User: The target is a PqqD family protein from Acidobacteriaceae, with this sequence: MLTITPNLRSVVDHDGAVILDIPNNAMTTLNSTGAYVWERLERGMTLTAIVAELASETGTDEAVVAKDVDAFMEELKSKQLLAAF

The starting nanobody, numbered sequentially along its chain, is: QVQLQESGGGLVQAGGSLKLSCTASGLTFSSYTMGWFRQIARKKREFVASISSSGGSTNYLDSVKGRFIISRDDAKNTLYLQMNSLKPEDTAVYYCAAVRLGFNHNSPSNYDYWGQGTQVTVSS

Predicted starting complex, target first:
């Protein structure tokens, strides 16, 4: 199970997010779709719950949303913003 | 100040190839998803290709799949589009664009920064 890497700093709003990884001197910026998911990960929601909520709010098929969220999670993992739990 | 500058456009015969470049400054290039769009006069900008910030995920307009290859060189802050087997219908102004991480990268309205464009003309 993957969770948010500990000791990151972030600022999140509805238009986007900024995530600071100070030890690695790295900054990642998210658009509104990325920020939506990131904020819910910070709250400890499961991917299944996030996908269901997003699909419901947008009227989009859950399978389509899940594929998009999975690709985004791979990007977060590549930036070391996710860690094994 | 963020700047995206395209180059490599020009006139080429059908069946030929061109490689477009886009050099970025004023942003942390490795933190952005990058895309190419094209615009024929008086029409909406059309998605052509995108590449994730890690380079691990690419997406293409169906009509260019197998002919165009998007790539990035983060050490040079440069995005590329290799365009092979060009057709007259590929004639357009091509734009480089950058967007923060997320999804829905095939819509021009989601992109944060844009270049000025480079003309590609494919003659029969």
């Amino acid at each position: 199970m993957l969770t948010i890497t500990p000791n990151l700093r972030s600022v999140v709003d509805h238009d986007g997010a900024v995530i600071l990884d100070i030890p690695n001197n790295a900054m990642t910026t998210l658009n509104s779709t990325g920020a939506y998911v990131w904020e819910r990960l910070e709250r400890g929601m499961t991917l299944t719950a996030i996908v269901a909520e997003l699909a419901s709010e947008t009227g989009t098929d859950e399978a389509v949303v899940a594929k998009d969220v999975d690709a985004f999670m791979e990007e977060l993992k590549s930036k070391q913003l996710l860690a094994a739990f | 100040q963020v700047q995206l500058q395209e180059s490599g456009g020009g006139l080429v015969q059908a069946g030929g190839s061109l490689k477009l470049s886009c050099t970025a400054s004023g942003l942390t290039f490795s933190s952005y998803t990058m895309g190419w769009f094209r615009q024929i006069a008086r029409k909406k900008r059309e998605f052509v290709a995108s590449i994730s910030s890690s380079g691990g995920s690419t997406n293409y307009l169906d009509s260019v799949k197998g002919r165009f290859i998007i790539s990035r060189d983060d050490a040079k802050n440069t995005l590329y589009l290799q365009m092979n087997s060009l057709k007259p219908e590929d004639t357009a102004v091509y734009y480089c664009a950058a967007v923060r991480l997320g999804f829905n990268h095939n819509s021009p309205s989601n992109y944060d920064y844009w270049g000025q464009g480079t003309q590609v003309t494919v003659s029969s």

All structures and binding effects here are computed, and none is experimentally tested. What happens with S30T and S31L in CDR1 plus L101I in CDR3?

Advisor: This variant is much less likely to bind, by the model. Originally, binder S30 hydrogen-bonds to target K79, S31 to target M27, and the L101 backbone to target T29 and N31. The variant cannot be placed reliably, and no single mutation can be blamed. The starting design remains the incumbent.

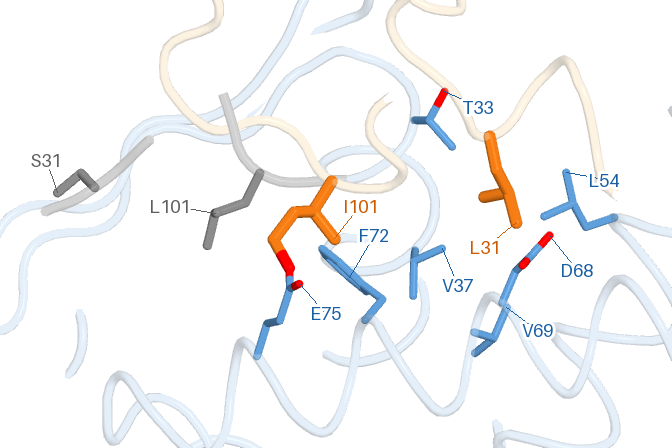
L101I and S31L with target T33, F72 and E75, showing old side chains in gray, new ones in orange and target residues in blue. Throughout, dashed lines are the polar contacts of just the one model drawn; the discussion ignores those that don't recur across predictions.

User: What about Y32E, S54E and F103Q, one in each CDR?

Advisor: They are expected to reduce affinity sharply. Binder F103 lies against a largely hydrophobic helical patch that includes target V37, L54, V69 and F72, while S54 hydrogen-bonds to target E75. Polar glutamine may suit that patch poorly, and glutamate may repel E75, but no dependable structure emerges to check this.

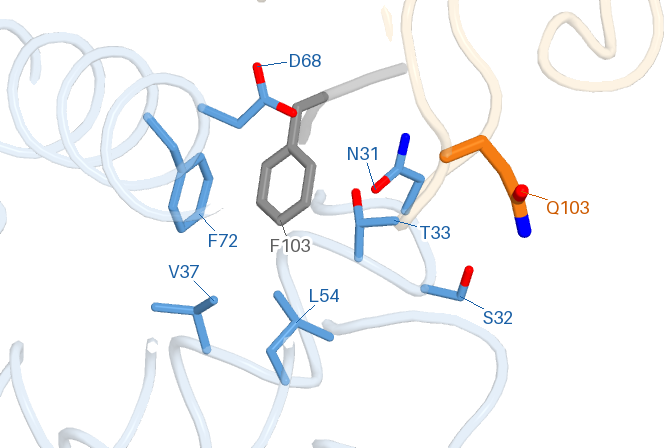
F103Q overlaid on the earlier pose, with target V37, L54 and F72.

User: And S54N alone, in CDR2?

Advisor: It is predicted to stabilize the complex and becomes the incumbent. The contacts do not explain why: binder positions 52 and 54 lose their hydrogen bonds to target E75, and the asparagine only grazes target E74, E75 and S78.

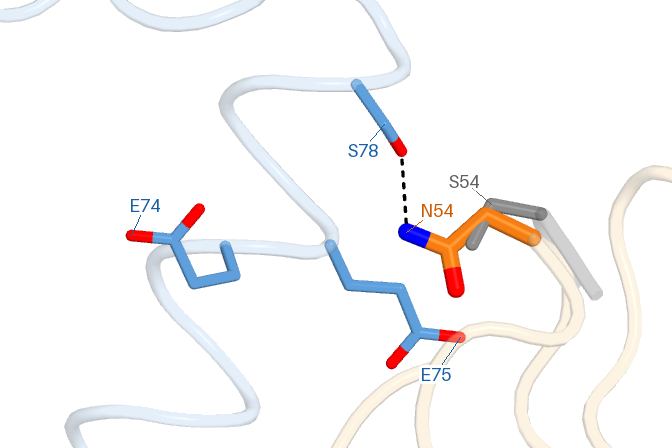
S54N with target E74, E75 and S78.

User: How does R100Y in CDR3 fare?

Advisor: The model makes it less likely to bind, so it is dropped. Binder R100 hydrogen-bonds to the backbone of target D15 and L30 and rests along T29 to N31. With tyrosine, the nanobody sits differently, putting Y100 against target T33, L54, T58, V65 and D68. Arginine may help hold the original orientation in this background.

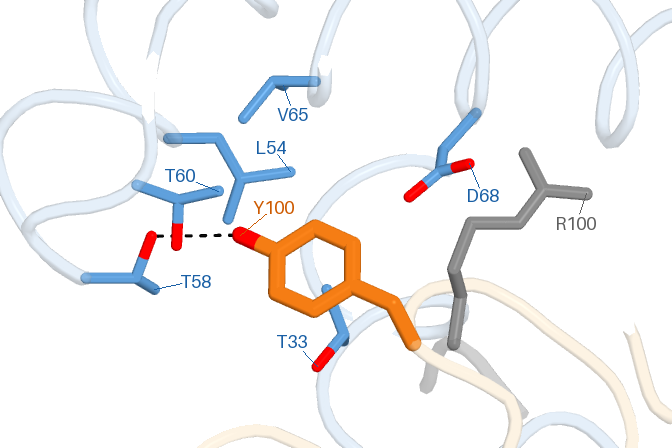
R100Y with target T33, L54, T58 and D68, the old binder overlaid on the new pose.

User: Suppose R100Y comes with L101T and N104F.

Advisor: That combination is predicted to destabilize the complex severely, leaving no credible placement. In the incumbent, binder L101 lies against target E75 and K79, and N104 against target T33. Shorter, polar threonine may fail to replace leucine's packing, though its effect is not isolated.

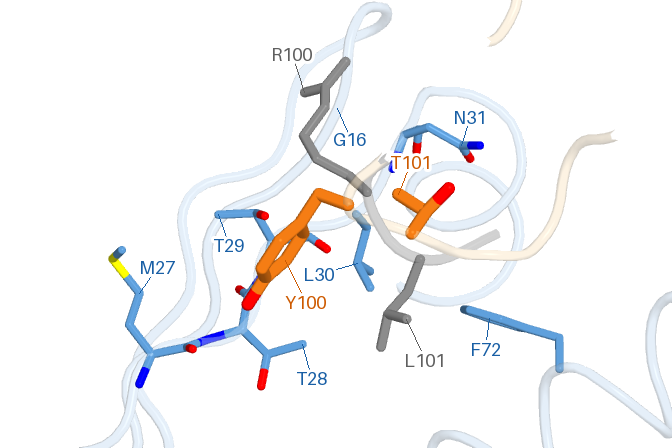
L101T and R100Y overlaid on the earlier pose, with target T29, L30 and N31.

User: And R100Y with F103L and N104F?

Advisor: Together they are expected to enhance affinity, and all join N54 in the incumbent. Binder Y100 lies along target T29 to N31, with a backbone hydrogen bond to N31. L103 keeps most of phenylalanine's contacts, giving up target L54. F104 reaches beyond asparagine's contact with target T33 to L54, V65 and D68, adding a backbone hydrogen bond to D68.

Broader hydrophobic coverage may outweigh the hydrogen bonds lost from binder S30 to target K79 and from L101 to target T29. The predicted gain belongs to the combination.

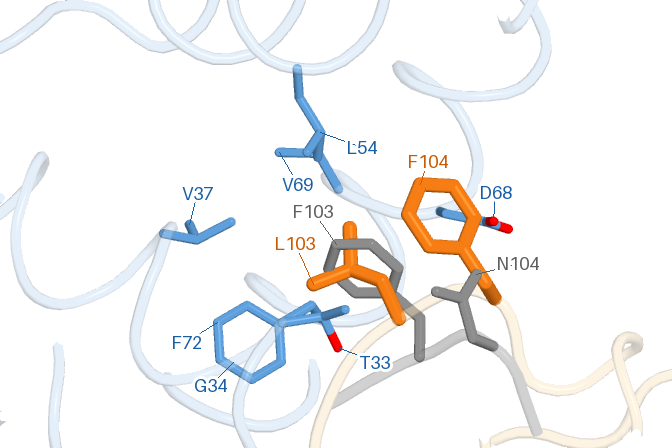
F103L and N104F with target T33, V37, L54, D68 and F72.

User: What does L101K do?

Advisor: Binding becomes far less likely in the model. Binder L101 nestles against target L30, E75 and K79, whereas lysine yields no trustworthy arrangement. Despite the nearby glutamate, a positive charge probably fits badly beside target L30 and K79.

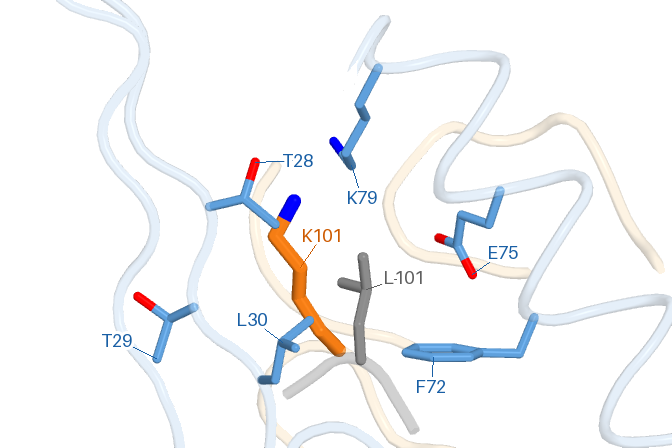
L101K overlaid on the earlier pose, with target L30, E75 and K79.

User: How about Y100M?

Advisor: This mutation is expected to reduce affinity greatly. Methionine retains the contact and backbone hydrogen bond with target N31 but loses T29 and L30. Tyrosine's broad ring seems to cover that strand better than a slender, flexible chain.

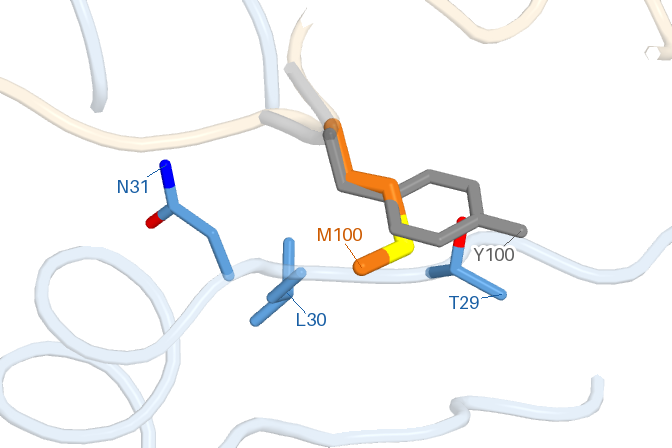
Y100M with target T29, L30 and N31.

User: What follows from S53T in CDR2 with Y100P and L103G?

Advisor: Strong destabilization of the complex is predicted. Binder T53 keeps serine's hydrogen bonding to target E75, but P100, which lacks a backbone NH, loses the bond to target N31. G103 only brushes target N31 and T33. Vacating the hydrophobic patch plausibly costs more than small gains elsewhere, such as binder S52 bonding to E75, can repay.

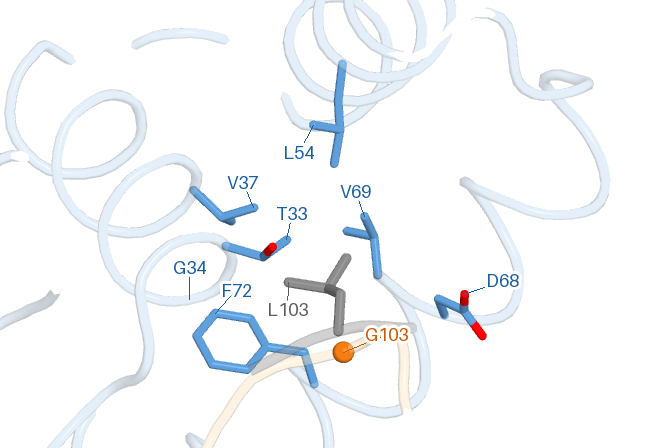
L103G with target T33, V37, V69 and F72.

User: And S53L, Y100V and L101Y?

Advisor: By the model, this variant is much less likely to bind. Binder L53 loses hydrogen bonding to target E75, and V100 to target N31. Y101 keeps leucine's contacts and adds target T28. Bonds from binder N54 to target S78 and from F104 to target D68 also disappear, so lost polar interactions may be responsible.

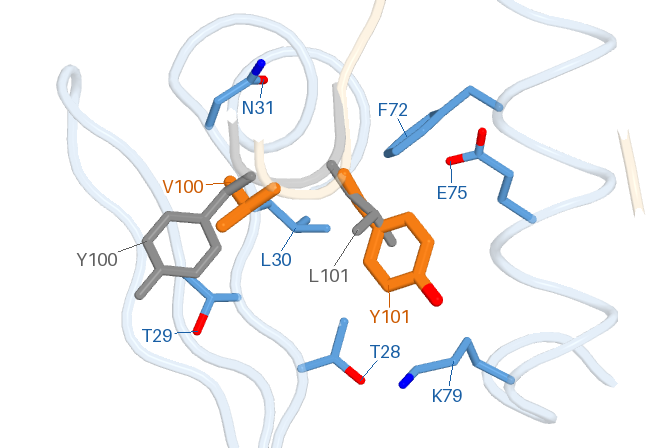
L101Y and Y100V with target T28, L30, N31 and K79.

User: What is the effect of F104K?

Advisor: A large reduction in affinity is expected. Phenylalanine covers target T33, L54, V65 and D68, while the lysine variant has no reliable binding geometry. Lysine could in principle pair with D68, but nonpolar coverage appears more valuable here.

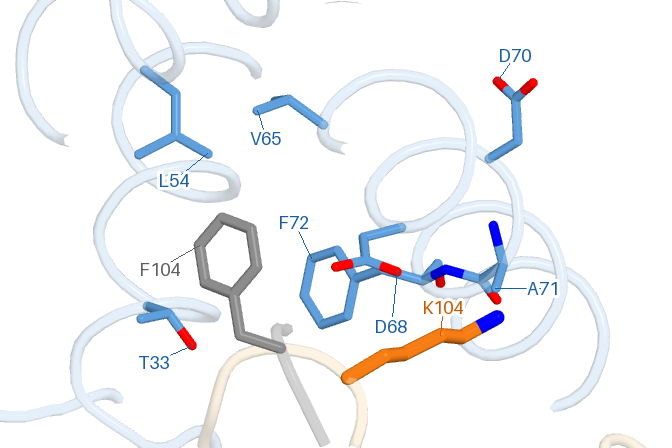
F104K overlaid on the earlier pose, with target T33, L54, V65 and D68.

User: What about T33G in the binder's CDR1, with S53D and F104W?

Advisor: These are predicted to destabilize the complex markedly. Binder position 33 loses its faint contact with target E75. D53 forms a salt bridge with target K79 but puts negative charge near E75, serine's former hydrogen-bond partner. The nanobody shifts, and W104 keeps target T33 and D68 while losing L54 and V65. Repulsion and excess bulk could both contribute.

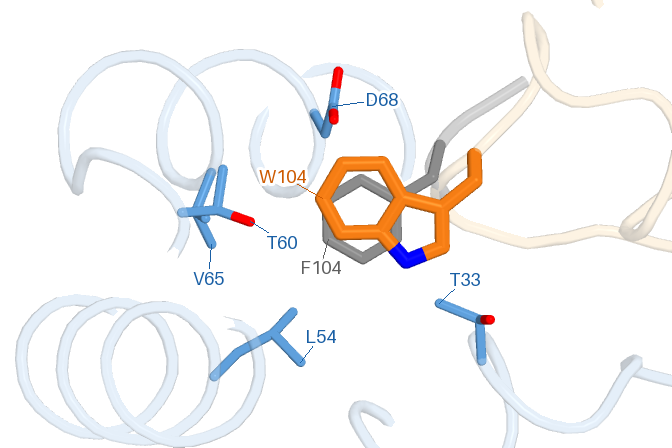
F104W with target T33, L54, V65 and D68.

User: How do V99R, G102L and L103I in CDR3 compare?

Advisor: They make binding far less likely, according to the model. Binder V99 rests against target N31, G102 skims target N31, T33, G34 and F72, and L103 occupies the hydrophobic patch. Larger or differently branched side chains might crowd this stretch, but without a convincing structure that remains a guess.

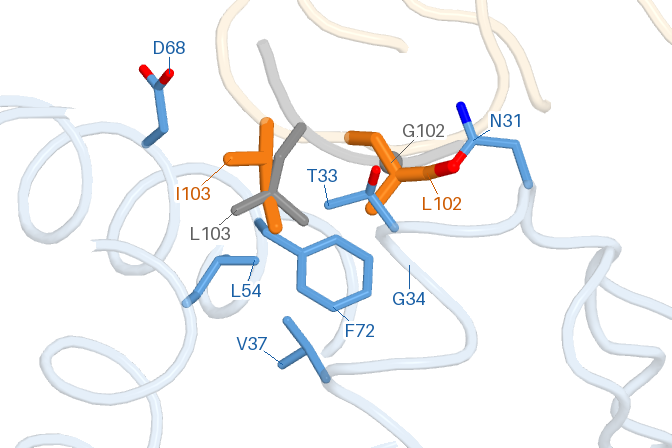
L103I and G102L with target N31, T33, G34 and F72.

User: And S52A in CDR2?

Advisor: Predicted affinity is essentially unchanged, so the incumbent stays. Serine only grazes target E75 in this background, and alanine rests against it, suggesting that the hydroxyl contributes little here.

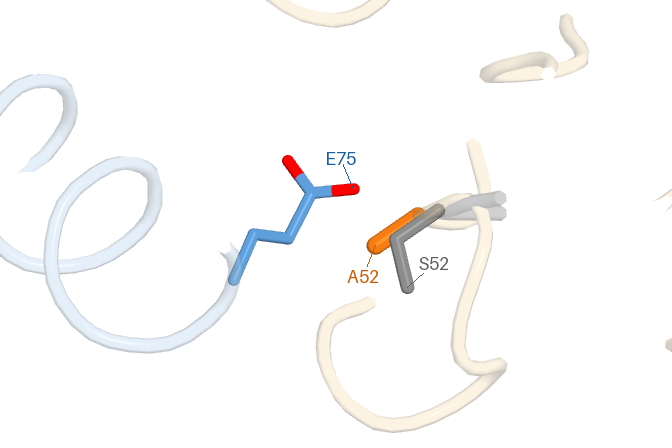
S52A with target E75.

User: What happens with N54L, G102E and F104T?

Advisor: The set is expected to reduce affinity steeply, and no clear placement emerges. It removes the binder N54 amide, which now hydrogen-bonds to target S78, puts a charge where glycine lies close to the target, and takes away the ring covering target L54 and V65. Any of these could matter.

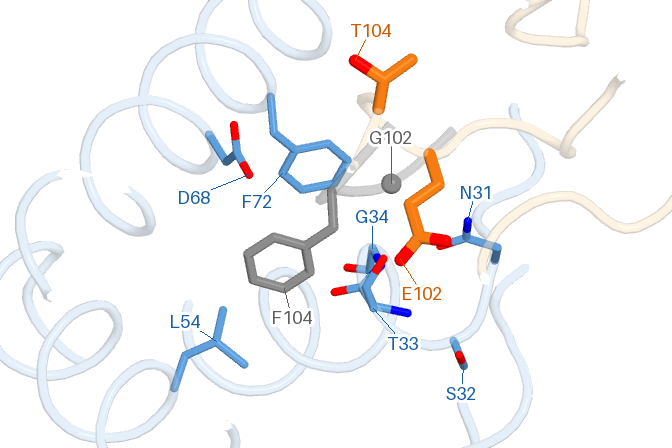
F104T and G102E overlaid on the earlier pose, with target N31, T33, L54 and D68.

User: What about N54S, restoring the original serine?

Advisor: It is predicted to stabilize the complex and is kept. Binder position 54 trades its hydrogen bond with target S78 for one with E75. Binder S52 also bonds to E75, and L101 gains contact with target F72, although S53 loses its backbone bond to E75. Since the opposite mutation is favored with the original CDR3, the preference apparently depends on the rest of the interface.

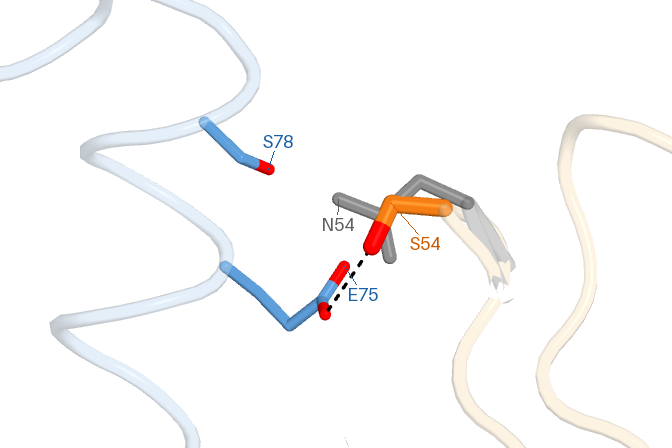
N54S with target E75 and S78.

User: Which design is best overall?

Advisor: The N54S variant, which differs from the start only by R100Y, F103L and N104F. The model finds it far more likely to bind than the start and is confident in its interface. Its sequence is: QVQLQESGGGLVQAGGSLKLSCTASGLTFSSYTMGWFRQIARKKREFVASISSSGGSTNYLDSVKGRFIISRDDAKNTLYLQMNSLKPEDTAVYYCAAVYLGLFHNSPSNYDYWGQGTQVTVSS

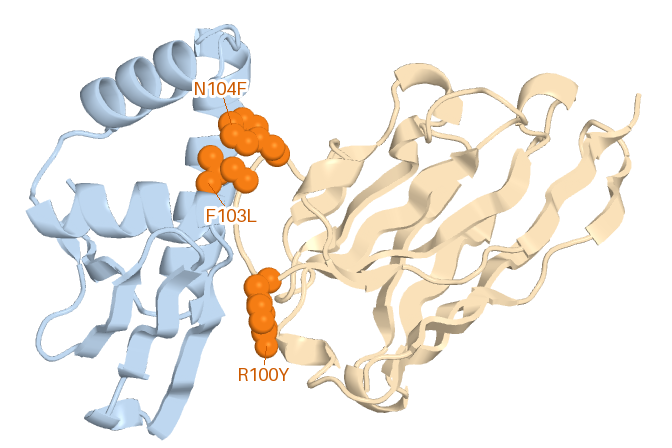
The final complex, with the target pale blue, the binder pale orange and the R100Y, F103L and N104F side chains as orange spheres.

User: What does this target want from a binder?

Advisor: The predictions favor an interface carried by CDR3. Leucine at 103 and phenylalanine at 104 share the hydrophobic patch around target V37, L54, V65, V69 and F72. Alongside that pair, tyrosine at 100 covers target T29 to N31, though it is disfavored when introduced alone. Leucine at 101 sits among target L30, F72, E75 and K79, and backbone hydrogen bonds tie the loop to target N31 and T33. In CDR2, small polar serines at 52 to 54 suit target E75 and K79, with some latitude at 52 and 54.

The predictions argue against lysine at binder 101 or 104 and methionine at 100. Less certainly, since these mutations appear only in combinations, they disfavor glycine or glutamine at 103, bulk at 102 and acidic side chains near target E75.